Biochemist: The target is DOPA-dioxygenase from Saccharomycetales: MSTQEDSFYGGIISYDIHTYWNNNVKEERDFALALREKVLKEYAEDIESGKIRAHKPWDKPIGPHPISMWELDFKSPEIFVKLVPFFQINHGSLSVLIHPRTDKGDLKDHTTHALWLGHKQRLATGFLKD

The starting nanobody, numbered sequentially, is: QVQLQESGGGLVQPGGSLRLSCAASGDVSSIKFMGWYRQSPGKQRELVATIGNGGGTNHVYSVKGRFTISRENAKNAWYLQMNSLKPEDTGVYYCHAVFRTRDESWGQGTQVTVSS

Predicted structure:
């Protein structure tokens, strides 16, 4: 008997969630890092199992990201319905980018496929290609 | 494991040029971003330039127009061409890789000294 793993429809392989902050503003930095710690605690089992991959904070620009950010990714709709509402309720004043990974290209995934909570950040899109 | 080795540092007069090289060995297929950082005496390590797998680049404003990051896929290498060097460019330059896993690897650093 074979079982179907729970996965996204529509050619979406996974989702990334990026939380941005201005590292020169202590209140933003503290909030962003506290939010990350809250995710690590609230979803510890999902992180331990590998359903959520939470990555280290970057206190400087990296790749297309214009300011400090931390990110996570996941591959299942089960996690989507937990995390997206969590960030919607808890992101405070910070910008949060929620975008899919597809086979249509990184530029599209970070732009036309993007969801933004709060203010949209100006990504360094020259870094991205389809 | 990926190992990074810098070369090309040295002593140069203001207005001069240097080309830093970073050679990567091991499983380089997993590298997502490549870059150069520098650390001046008494300061924190700071970003200088980055380049993505797609060839897109980002340079910090203090080096824009003077430094150019590039890559050579056939050699698993990336470079920092540094022109119009200034004394404030003095520091240890580190090559840097970020993997698809978001782990990172650093070289040991190469000294660049700009003085008359």

Structural biologist: All structures and binding effects here are computed rather than measured, and may be mistaken.

Biochemist: What does I51S/R102N do?

Structural biologist: It is predicted to impair binding. Binder Ile51 only grazes target Phe127, but Arg102 in CDR3 forms salt bridges with target Asp16, Glu71 and Asp73. Losing that charge may hurt, though the variant has no reliable pose to show it.

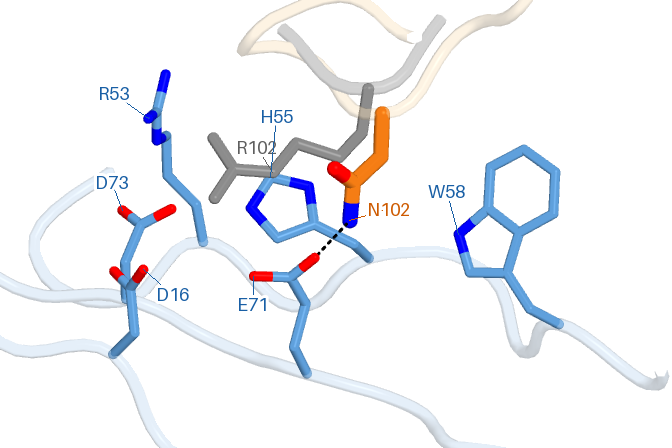
R102N near target Asp16, Glu71 and Asp73, with the old side chain gray, the new orange and target residues blue. In every panel, a dashed line is a polar contact in that particular model; the discussion ignores those that don't recur across predictions.

Biochemist: And G56S/N58H, in CDR2?

Structural biologist: This pair is also predicted to impair binding. Originally, binder Gly56 brushes target Gly126 and Phe127, while binder Asn58 rests against that ring. The new side chains cannot be placed confidently, so the cause is unclear.

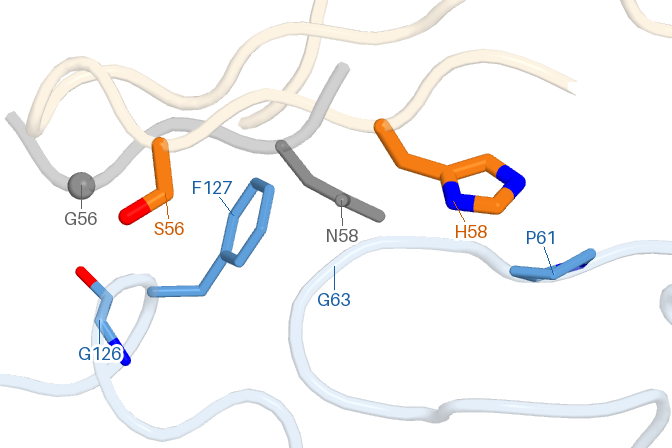
G56S/N58H near target Gly126 and Phe127.

Biochemist: How about I51L/V98K?

Structural biologist: Impaired binding is predicted. Binder Ile51 is peripheral, whereas Val98 in CDR3 lies against target Trp58 and Ile62. Lysine's charge plausibly suits that hydrophobic patch poorly, but its placement is uncertain and neither edit is isolated.

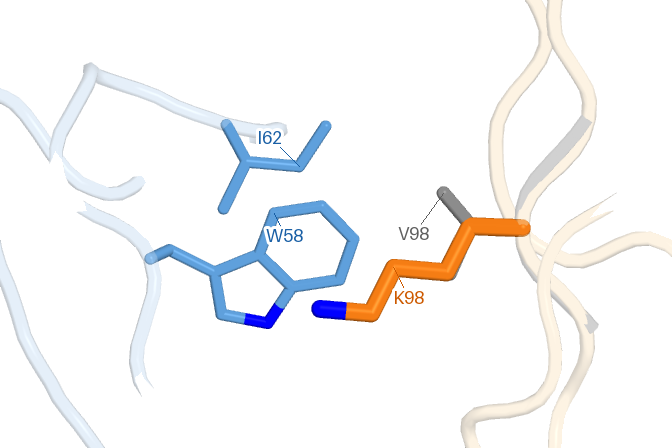
V98K laid onto the earlier pose, near target Trp58 and Ile62.

Biochemist: What about G52Y alone?

Structural biologist: It is predicted to impair binding. Binder Gly52 just reaches target Phe127. No dependable pose emerges with tyrosine; the ring may lack room, or the loop may need glycine's flexibility.

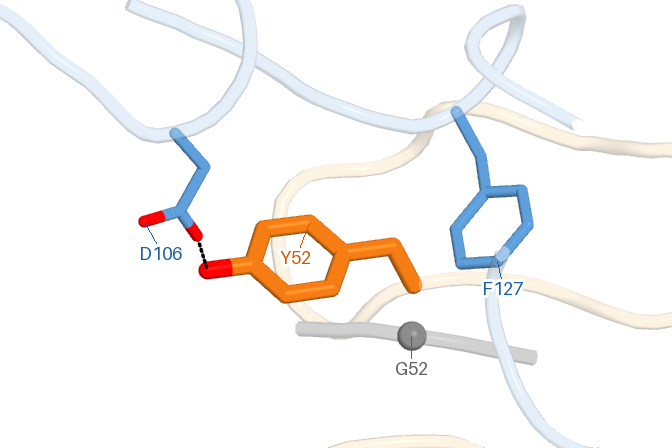
G52Y near target Asp106 and Phe127.

Biochemist: How does T50V/G56A fare?

Structural biologist: The prediction is impaired binding. Binder Thr50 leans on target Phe127, which binder Gly56 skims. Valine removes a hydroxyl and alanine restricts the backbone, but with the pose unresolved, either could be responsible.

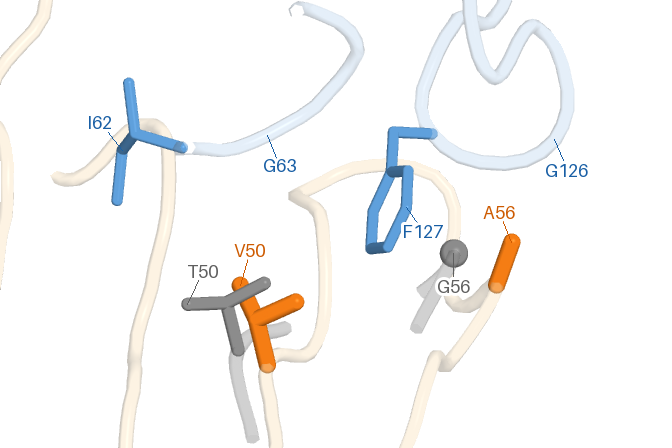
T50V/G56A near target Gly126 and Phe127.

Biochemist: And G56R/V98T?

Structural biologist: That is predicted to impair binding too. Arginine adds bulk near target Gly126 and Phe127, and threonine brings polarity where valine meets target Trp58 and Ile62. Both could be unfavorable, though the new contacts are unknown.

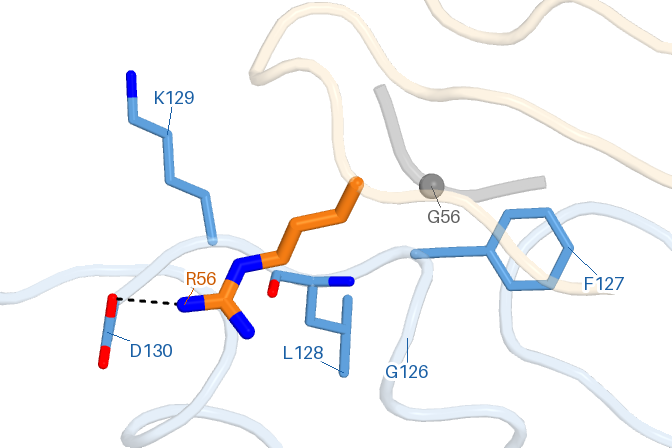
G56R near target Gly126, Phe127 and Lys129.

Biochemist: What happens with G54D/G56V?

Structural biologist: Predicted binding is impaired, so the starting design remains the running best. Binder Gly54 lightly touches target Lys129, and binder Gly56 borders target Gly126. Replacing both may strain CDR2, though no trustworthy pose confirms it.

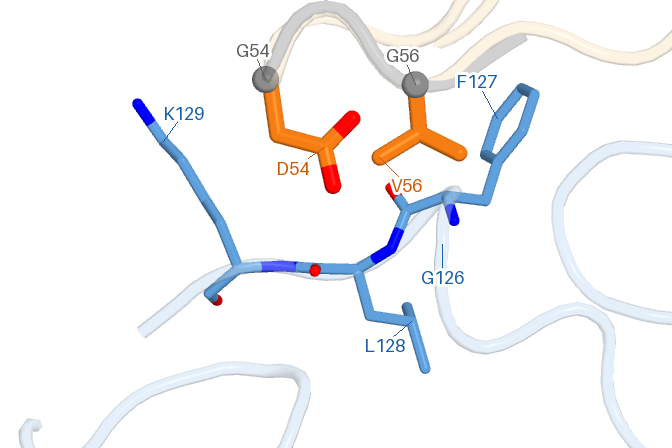
G54D/G56V laid onto the earlier pose, near target Gly126 and Lys129.

Biochemist: What about I51T/R102Y?

Structural biologist: This variant is predicted to improve binding and becomes the running best. Binder Thr51 grazes target Phe127, just as isoleucine does. Tyrosine trades arginine's salt bridges for packing against target His18, Trp58, Ile62, His65, Met69 and Glu71, with a hydrogen bond to His65 and a backbone one to Trp58. Binder Thr101 gains a backbone hydrogen bond to target His55. An aromatic ring probably suits this partly hydrophobic surface, though the gain belongs to the pair.

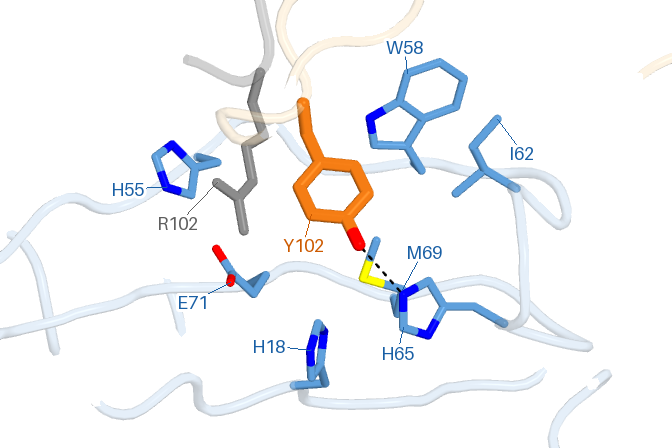
R102Y among target Trp58, Ile62, His65 and Met69.

Biochemist: From there, what does N53D/T57A do?

Structural biologist: It is predicted to impair binding severely. Binder Asp53 gains packing and a backbone hydrogen bond with target Lys129, but sits near negatively charged target Asp106. Binder position 57 still skims target Phe127. Packing is lost between binder Thr50 and target Phe127, and between binder Tyr102 and target His18. Repulsion and looser packing may both contribute.

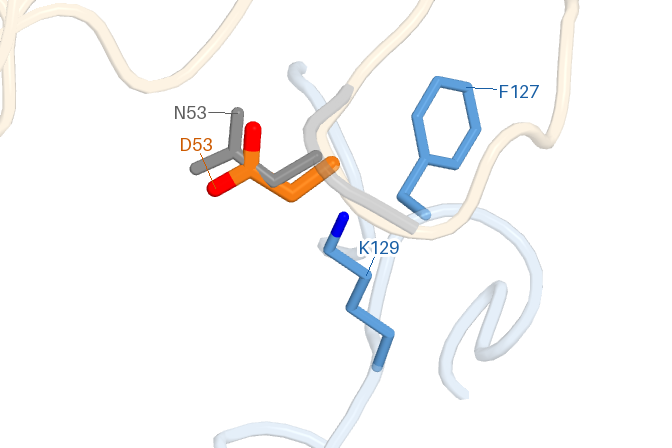
N53D near target Phe127 and Lys129.

Biochemist: And Y102T by itself?

Structural biologist: Binding is predicted to be greatly impaired. The variant lacks a convincing pose, and threonine is probably too short to span target Trp58, Ile62 and Met69 as tyrosine does. A hydroxyl alone seems insufficient.

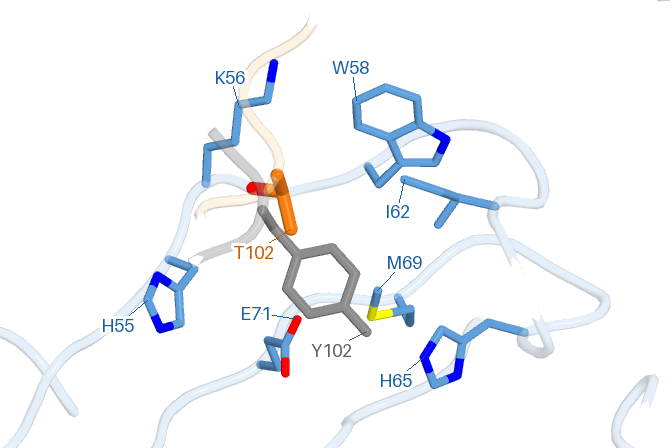
Y102T among target Trp58, Ile62 and Met69.

Biochemist: How about T51I/G56N?

Structural biologist: A large impairment is predicted. In the running best, binder Thr51 makes little contact, while binder Gly56 hydrogen-bonds to target Gly126, backbone to backbone. Asparagine might disturb that geometry, but the pose is uncertain and restoring isoleucine could also matter.

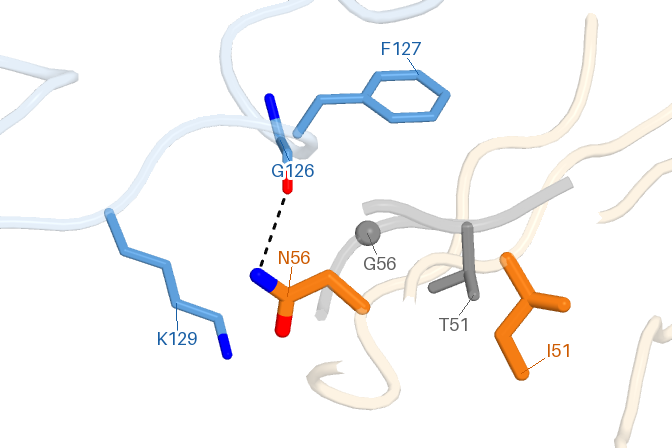
T51I/G56N near target Gly126 and Phe127.

Biochemist: What comes of N53D/N58L?

Structural biologist: It is predicted to improve binding, and both edits carry forward. Binder Asp53 has no lasting contact here, unlike asparagine's light touch on target Phe127 and Lys129. Binder Leu58 keeps the packing on Phe127, plausibly a better hydrophobic match. Elsewhere, binder Lys32 gains a salt bridge to target Glu71, and binder Arg100 and Thr101 gain backbone hydrogen bonds to target His55 and Lys56, respectively. Binder Gly54 and Gly56 lose theirs to target Phe127 and Gly126. N53D thus appears tolerable in some contexts.

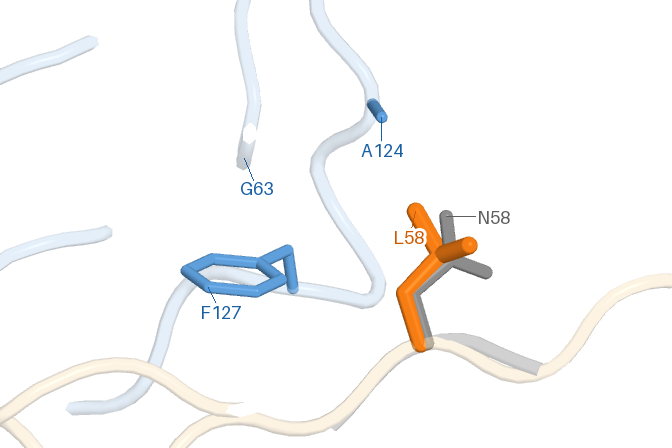
N58L near target Gly63 and Phe127, with the old binder laid onto the new pose.

Biochemist: And G54E?

Structural biologist: This single edit is predicted to improve binding, giving a new running best. Where glycine hardly contacts target Asp106, glutamate packs against it and forms a salt bridge with target Arg101, which apparently outweighs the neighboring like charge. Binder Tyr102 regains contact with target Ile62. Meanwhile, binder Lys32 loses its salt bridge and sits near positive target Arg101, and binder Thr50 stops packing against target Phe127.

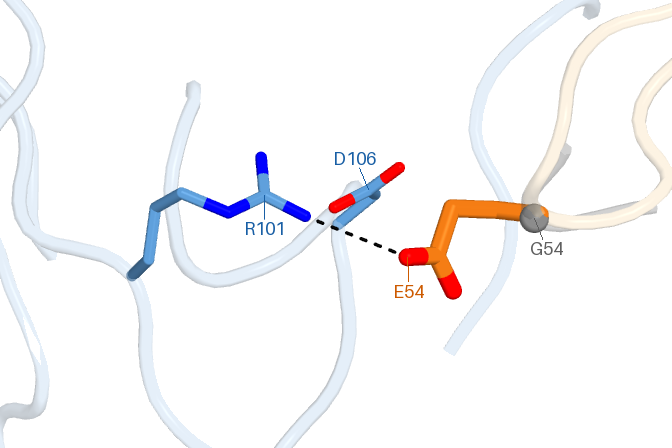
G54E near target Arg101 and Asp106.

Biochemist: What does G52A/G55I do?

Structural biologist: It is predicted to impair binding sharply. These binder glycines brush target Phe127 and Lys129, respectively. Side chains might crowd or reshape CDR2, but the variant cannot be positioned reliably.

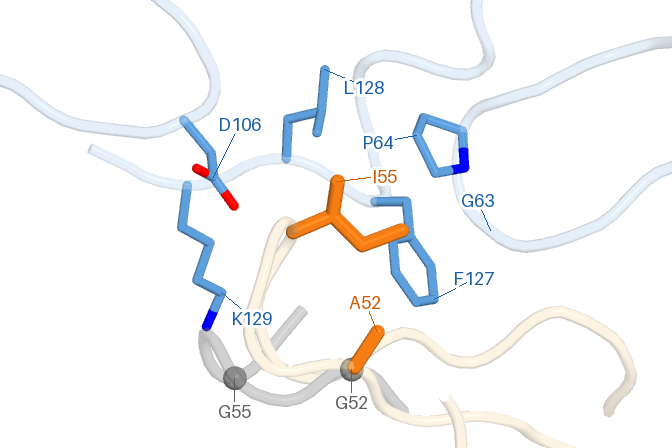
G52A/G55I laid onto the earlier pose, near target Phe127 and Lys129.

Biochemist: And T57V/Y102F?

Structural biologist: Strongly impaired binding is predicted. Binder Thr57 only skirts target Gly126 and Phe127, whereas binder Tyr102 now hydrogen-bonds to target Glu71. Both edits remove a hydroxyl. Losing that bond is a plausible cause, but the edits are not separated and the new pose is unsettled.

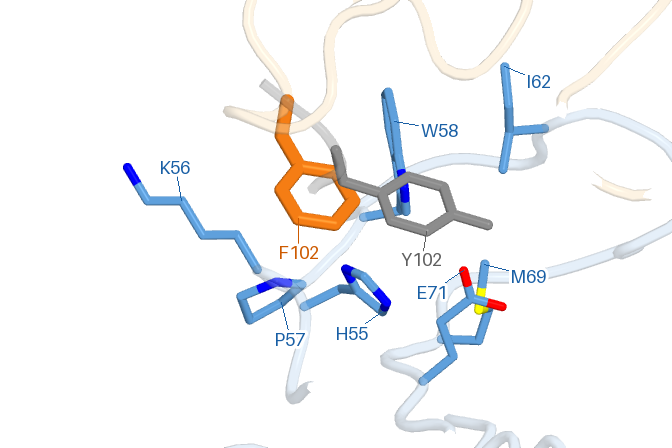
Y102F among target Trp58, Met69 and Glu71.

Biochemist: Which design is best overall?

Structural biologist: The one carrying I51T/N53D/G54E/N58L/R102Y. It is predicted to bind far better than the start, with moderate confidence in its interface: QVQLQESGGGLVQPGGSLRLSCAASGDVSSIKFMGWYRQSPGKQRELVATTGDEGGTLHVYSVKGRFTISRENAKNAWYLQMNSLKPEDTGVYYCHAVFRTYDESWGQGTQVTVSS

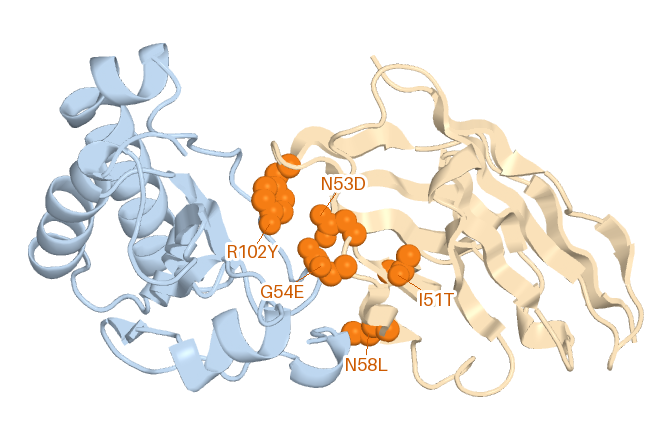
The final complex, with the target pale blue, the binder pale orange and side chains differing from the start as orange spheres.

Biochemist: What does this target want from a binder?

Structural biologist: The predictions favor hydrophobic packing bordered by matched charges. Binder position 102 favors tyrosine, whose ring covers target Trp58, Ile62 and Met69 while it hydrogen-bonds to Glu71. Binder Val98 offers a small nonpolar partner for target Trp58 and Ile62, and binder Phe33 and Leu58 cover target Phe127.

Among the charges, binder Arg100 now engages target Asp16, Glu71 and Asp73, while binder Glu54 and Asp103 pair with target Arg101 and Lys56, respectively.

On the binder, the predictions discourage replacing Tyr102, putting polar residues at 98, or altering Gly52, Gly55, Gly56 or Thr57. Of those warnings, only Y102T and G52Y rest on single edits; the others come from pairs and are less certain.